Nanobody mutations at the interface with a Eubacteriales RNA-binding protein

The target is an RNA-binding protein from Eubacteriales, possibly a single domain of it: MKNHIMTLNNDCFTLIKNGMKTIEMRLYDEKRKTVLKGDYITFINNGNCKNHLKVKVLEIYKYKNFNDLYKKFNKIKLGYSYDDFAAPDDMEQYYSKEDIKRYGVVGIEIKVVNE

The starting nanobody, numbered sequentially along its chain, is: EVQLLESGGGLVQAGDSLRLSCAASGRTFSIKAMGWFRQAPGKEREFVAAIILRNGRTYYADSVKGRFTISRDNAKNTVYLQMNSLKPEDTAIYYCAASRDFDPLDLTDEVGYDYWGQGTQVTVSS

Modelled complex:
């Protein structure tokens, strides 16, 4: 079992810490391909005093694009509130259309480990 | 092995501009992103800017948006930080960093970077 280091913005970090967001969304690039079910991820909060949070990987879901991923999960699990309109194009603030097509996307199902 | 060498630091007045350079050498084919961090006296090192080398997308800390521009010259394995409208709070040692990761969510914290320069001092007097 490996422990992977990844970072999050404060909003996503907080939502994972409180159990609302259970699916982390990334490109399925070479680094994310090394993340396996049963591994751990330590998330660094890059927006607030460099806090960190450890999670266990419960499952890995691969899709061609975020449109397909968004169809499979309740938007709360993806990190939206009930007031939000969950648009897959929101992920384009991070990832270009070219890279989404090149790599595909992954939903990483996670559970916070206490301590 | 990758080595990073910063240059272009110095002492300037508030409102001035300054351009930093960072040249990468060694096994640079593995580098997918480069960035700048800074550390003011008594503070933690903080993210300034990053650029994805393959597609040129850029990311900035809120404190520098609109004033700083990161750019690249892939032929020279060099990135630049153009710093305009400098303020005394921009005073810091500026570090170049390089990463084998290109995910921008991983590139706004120092833990996302594999290689570091020694830093160049920028001092902005009022």
């Amino acid at each position: 079992m490996k422990n992977h280091i990844m970072t999050l913005n404060n909003d996503c970090f907080t939502l994972i810490k409180n159990g609302m967001k259970t699916i982390e969304m990334r490109l399925y690039d070479e680094k994310r391909k090394t993340v396996l079910k049963g591994d751990y991820i330590t998330f660094i909060n890059n927006g607030n005093c460099k806090n960190h949070l450890k999670v266990k990987v419960l499952e890995i879901y691969k899709y061609k694009n975020f449109n397909d991923l968004y169809k499979k999960f309740n938007k709360i699990k993806l990190g939206y509130s009930y007031d939000d309109f969950a648009a897959p194009d929101d992920m384009e603030q991070y990832y270009s259309k070219e890279d989404i097509k090149r790599y595909g996307v992954v939903g990483i199902e996670i559970k916070v480990v206490n301590e | 092995e990758v080595q990073l060498l910063e240059s272009g630091g110095g002492l300037v007045q508030a409102g001035d501009s300054l351009r930093l350079s960072c040249a990468a050498s060694g096994r640079t084919f593995s580098i997918k992103a480069m960035g700048w961090f800074r550390q003011a006296p008594g503070k933690e090192r903080e993210f300034v800017a990053a650029i994805i080398l393959r597609n040129g997308r850029t990311y900035y800390a809120d404190s520098v948006k609109g004033r700083f521009t990161i750019s690249r010259d892939n032929a020279k394995n060099t990135v630049y930080l153009q710093m305009n409208s400098l303020k005394p709070e921009d005073t810091a040692i500026y570090y170049c960093a390089a990463s084998r990761d290109f995910d921008p969510l991983d590139l706004t914290d120092e833990v996302g970077y594999d290689y570091w320069g020694q830093g160049t001092q920028v001092t902005v007097s009022s």

All structures and effects on binding described here are inferred by computation, and none has been observed experimentally.

The first mutant combines F102Y and P104I in the binder's CDR3 and is predicted to bind far more weakly than the starting design. F102 originally rests against target L27, D29 and Y103, while P104 lies against target Y94 and Y95. The mutant cannot be placed reliably on the target. The added hydroxyl may fit poorly, or the loop may need the rigidity of proline, but the two effects cannot be separated.

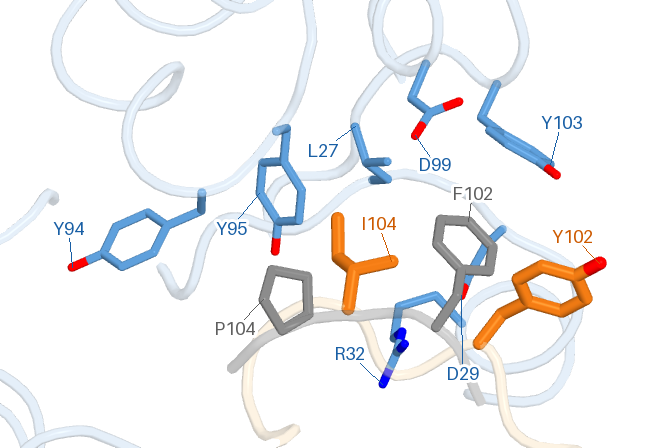
F102Y and P104I laid onto the earlier pose near target L27, D29, Y94, Y95 and Y103, with old side chains gray, new ones orange and target residues blue. The close-ups each come from a single predicted structure, whose polar contacts are dashed; the text goes by what most predictions agree on, which may be fewer bonds.

Y59F, in CDR2, leaves predicted binding about the same. Removing the hydroxyl costs a hydrogen bond to the backbone of target Y94, and the phenylalanine finds no lasting contact. Binder R57 shifts its hydrogen bond from the backbone of target E92 to that of Y94, which may compensate, although binder N55 and P104 also lose contacts. The starting design remains the running best.

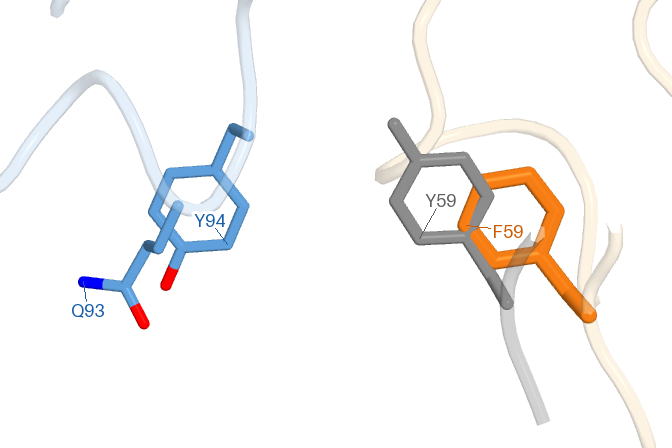
Y59F beside target Q93 and Y94.

The CDR3 mutation D106W is predicted to diminish binding greatly. The aspartate forms salt bridges with target R26, K31 and R32 and a hydrogen bond to the backbone of target T7. With tryptophan, no dependable binding arrangement emerges, plausibly because a bulky neutral ring cannot balance this cluster of positive charge.

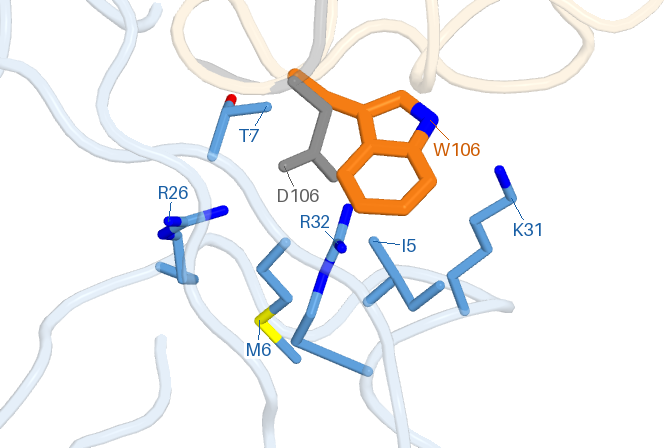
D106W among target T7, R26, K31 and R32.

With L105K, also in CDR3, the nanobody is predicted to bind more tightly. Leucine lies against target R26 and Y94 and hydrogen bonds to target T7 through its backbone. Lysine preserves these contacts, while its amino group adds a salt bridge to target E24 and a hydrogen bond to the backbone of target M25. The gains appear to outweigh both the nearby positive charge of R26 and the loss of a salt bridge between binder E110 and target K50. This mutant becomes the running best.

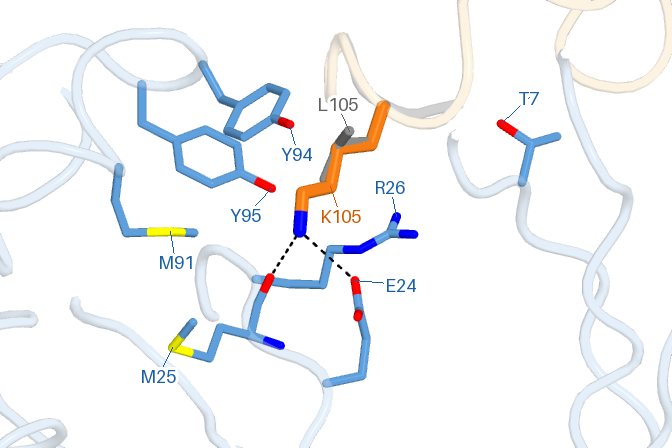
L105K with target T7, E24, M25, R26 and Y94.

Changing the same position again, K105H is predicted to diminish binding. Histidine keeps the contacts with target T7, R26 and Y94, and it also touches and hydrogen bonds to target Y95. However, the links to target E24 and M25 disappear, suggesting that a shorter, mostly neutral side chain is a poor substitute for the reach and charge of lysine. K105 is retained.

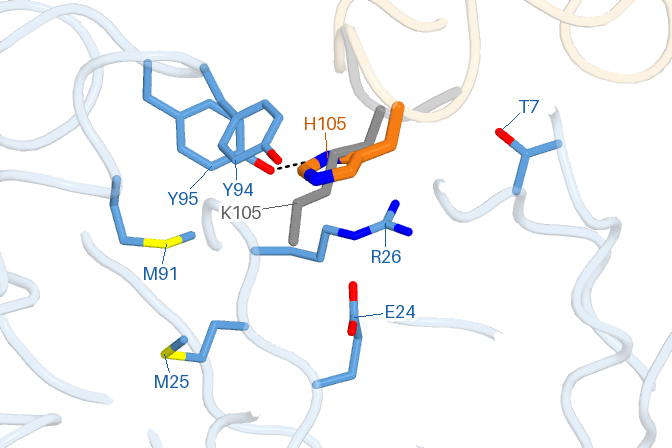
K105H with target E24, M25, R26, Y94 and Y95.

The CDR3 mutant D103N is predicted to bind much more weakly than the running best. D103 forms salt bridges with target R26 and R32, and it rests against and hydrogen bonds to target Y95. Asparagine has nearly the same shape and can still form hydrogen bonds, yet the mutant has no reliably modelled position on the target. The negative charge is therefore probably what matters here.

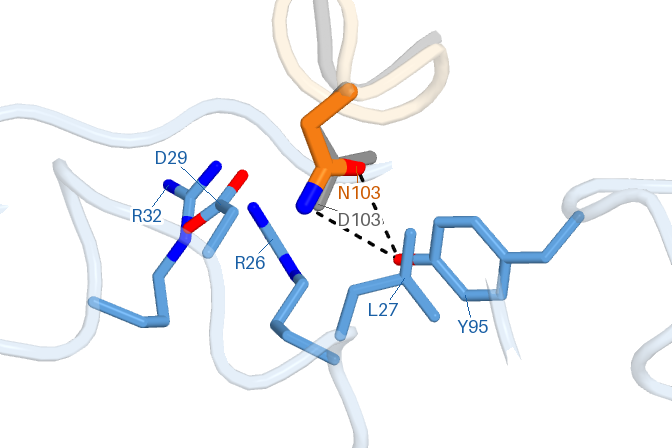
D103N near target R26, R32 and Y95.

For D106Y, a large fall in binding is predicted. Tyrosine offers a hydroxyl, but it lacks the charge with which aspartate engages the target's basic cluster, and the arrangement of the complex becomes uncertain. As with tryptophan, lost charge and added bulk could both contribute.

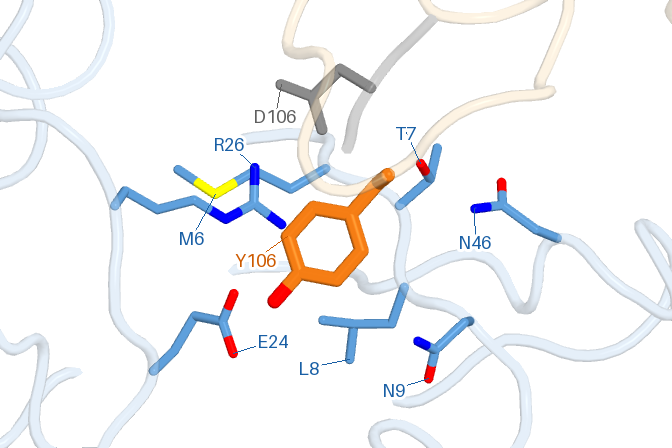
D106Y laid onto the earlier pose near target M6, T7, E24 and R26.

R57W, in CDR2, makes little difference to predicted binding. Arginine hydrogen bonds to the backbone of target E92, whereas tryptophan spreads over target Y94, Y95 and S96. Binder R54 also gains a salt bridge to target E98. The exchange of polar contact for aromatic packing seems roughly even, and the running best keeps R57.

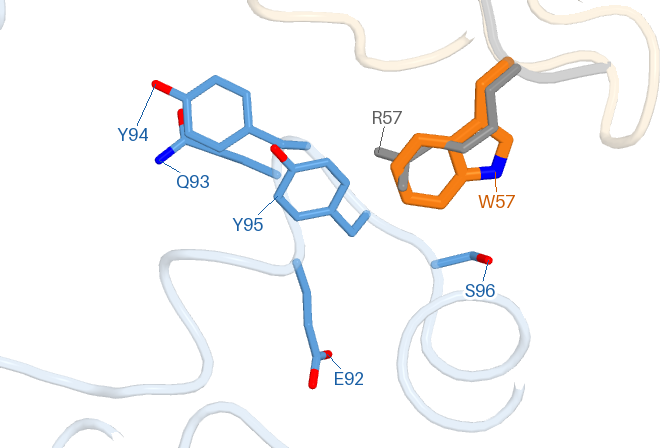
R57W alongside target E92, Y94, Y95 and S96.

Pairing the binder's CDR1 mutation K32R with Y59F gives a mutant that is predicted to bind more weakly. Both lysine and arginine only graze target E30. F59 loses the hydrogen bond to the backbone of target Y94 and just brushes Q93 and Y94. The earlier neutral result for Y59F casts some suspicion on K32R, but that test preceded L105K, and the contacts show no clear fault with arginine. Neither mutation is kept.

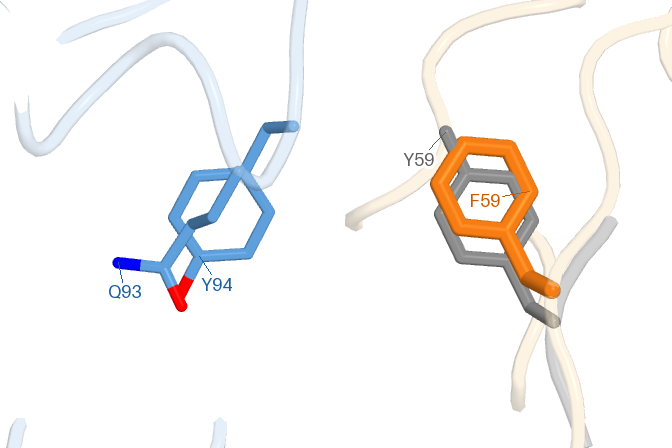
Y59F, from the double mutant, next to target Q93 and Y94.

N55K, in CDR2, is predicted to diminish binding sharply. Asparagine hydrogen bonds to D99 on a target helix, and the longer lysine forms a salt bridge with target E98 instead. A new salt bridge is thus no guarantee of improvement. The compact asparagine may seat the loop better, although the contacts do not account for so large a loss.

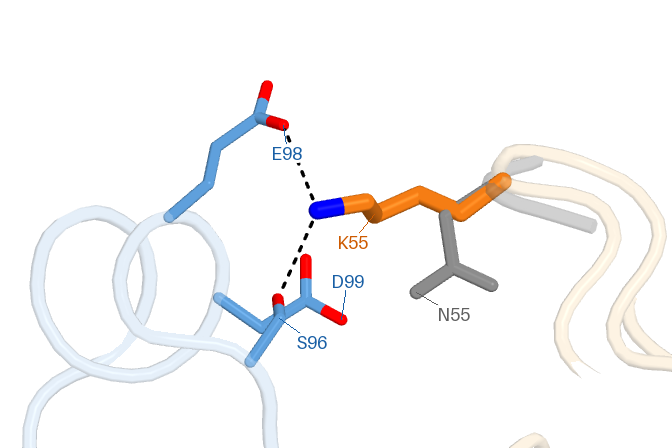
N55K near target S96, E98 and D99.

The K105P mutant is predicted to bind far more weakly. Proline removes the amino group that reaches target E24 and M25, and no trustworthy placement is found. It also restricts the loop and lacks a backbone amide hydrogen, which may disrupt the backbone hydrogen bond to target T7 that leucine, lysine and histidine all maintain.

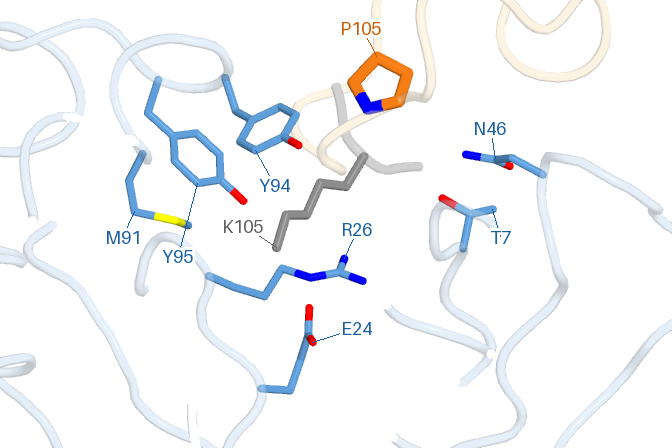
K105P near target T7, E24, R26 and Y94.

Together, Y59S and D106S are predicted to diminish binding severely. The serines replace the tyrosine that reaches the backbone of target Y94 and the aspartate that faces the basic cluster, and the model settles on no clear complex. The loss cannot be assigned to either mutation alone. It is nevertheless consistent with a need for charge at binder position 106, since this replacement adds no bulk.

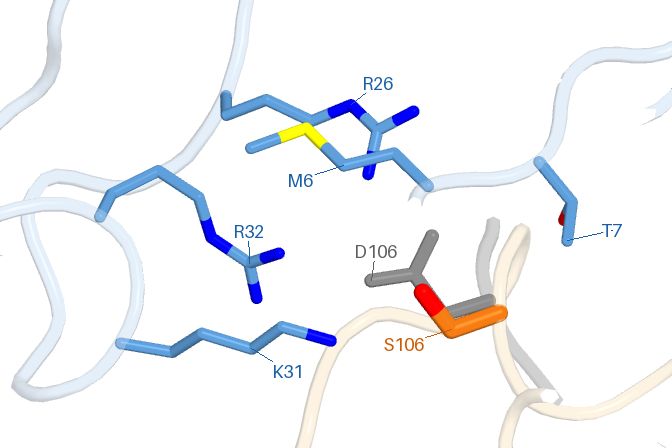
D106S, from the double mutant, laid onto the earlier pose near target T7, R26, K31 and R32.

T108R, in CDR3, is predicted to boost binding. Threonine hydrogen bonds to target N46, a loop residue that arginine only skims. Elsewhere, binder R54 gains a salt bridge to target E98, but the same bridge accompanies R57W without a net benefit, so the contacts leave the improvement largely unexplained. The running best now carries L105K and T108R.

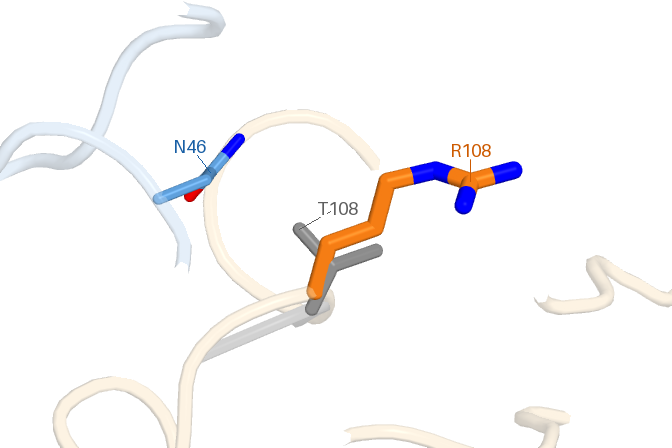
T108R beside target N46.

On this background, the CDR3 mutant D101I is predicted to bind more weakly. Aspartate forms salt bridges with target K31 and R32, despite lying close to the like charge of target D29. Isoleucine still leans on K31 but loses the bridges, and binder D103 now sits near D29. Pairing with the basic residues appears to be worth more than relief from repulsion, and D101 stays.

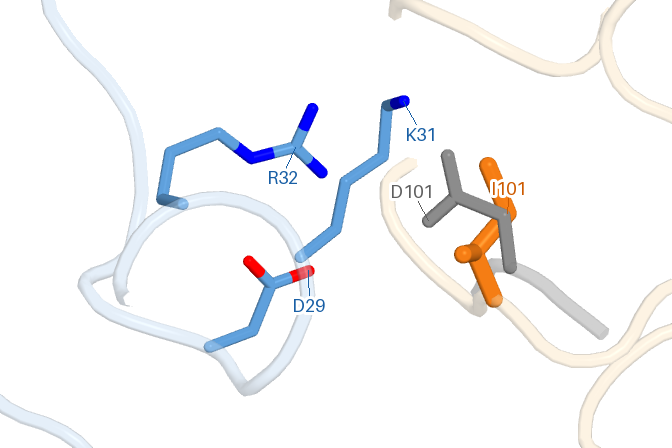
D101I with target D29, K31 and R32.

The combination of F102H and R108M is predicted to bind more tightly. Histidine gives up phenylalanine's contact with target L27, but it remains against target D29 and Y103 and adds a hydrogen bond to D29. Methionine, like arginine, makes only glancing contact with target N46. Binder D106 recovers a salt bridge to target K31, while binder D103 lies near the like charge of D29. A polar ring beside an acidic residue is a plausible source of the gain, though neither mutation is tested alone. Both enter the running best.

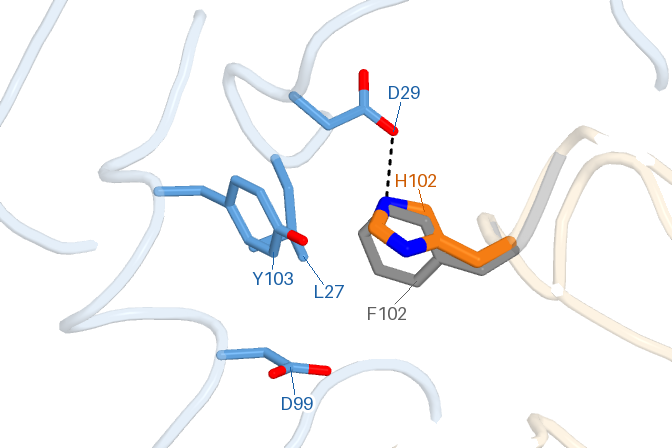
F102H, from the double mutant, with target L27, D29 and Y103.

Y59K is predicted to diminish binding. In the running best, the tyrosine both rests against target Y94 and hydrogen bonds to its backbone, whereas lysine holds no persistent contact. Binder R57, P104 and D109 also lose contacts with target Y95, Y94 and T7, respectively. Given that phenylalanine alone is tolerated, the ring may matter more than the hydroxyl. Y59 is retained.

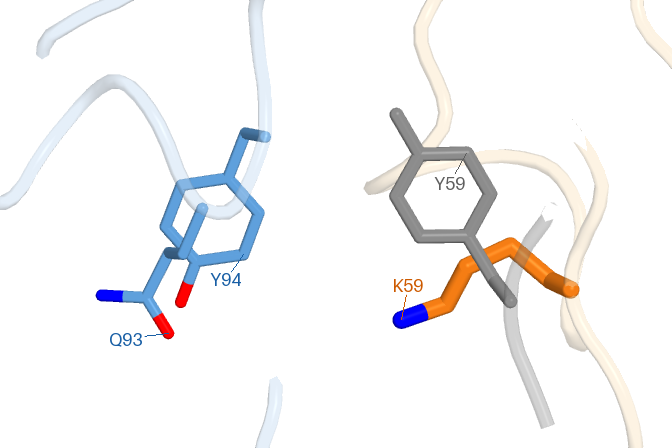
Y59K near target Q93 and Y94.

The best design overall carries F102H, L105K and T108M. It has a confidently modelled interface and is predicted to bind far more tightly than the starting nanobody. Its sequence is: EVQLLESGGGLVQAGDSLRLSCAASGRTFSIKAMGWFRQAPGKEREFVAAIILRNGRTYYADSVKGRFTISRDNAKNTVYLQMNSLKPEDTAIYYCAASRDHDPKDLMDEVGYDYWGQGTQVTVSS

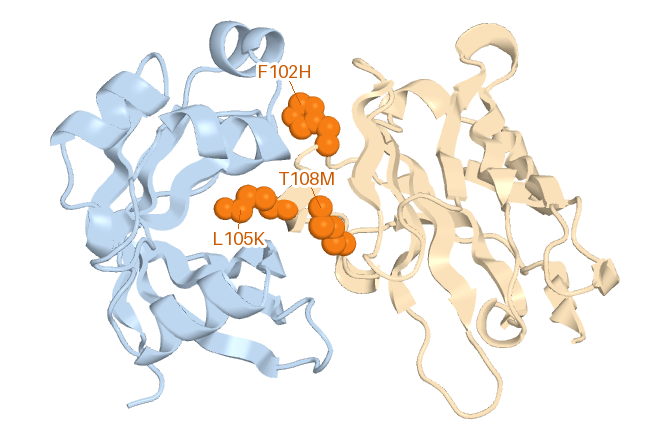
The final complex, with the target pale blue, the binder pale orange and side chains that differ from the start as orange spheres.

The predictions favor a binder whose CDR3 meets target R26, K31 and R32 with negative charge, supplied by aspartates at positions 101, 103 and 106. Between these, they favor lysine at 105, which reaches target E24 and M25 while its backbone bonds to target T7. Histidine at 102 appears to suit target D29 and Y103, and proline at 104 lies against target Y94 and Y95, although both are changed only in double mutants. In CDR2, the preferred residues are asparagine at 55, facing target D99, and an aromatic ring at 59, near target Y94. Binder position 57 accepts arginine or tryptophan, and position 108 does not seem to need its hydrogen bond to target N46. The changes predicted to weaken binding, and so to be avoided, include neutral replacements for the interface aspartates at 101, 103 and 106, proline or histidine at 105, lysine at 55 or 59, and the pairing of F102Y with P104I.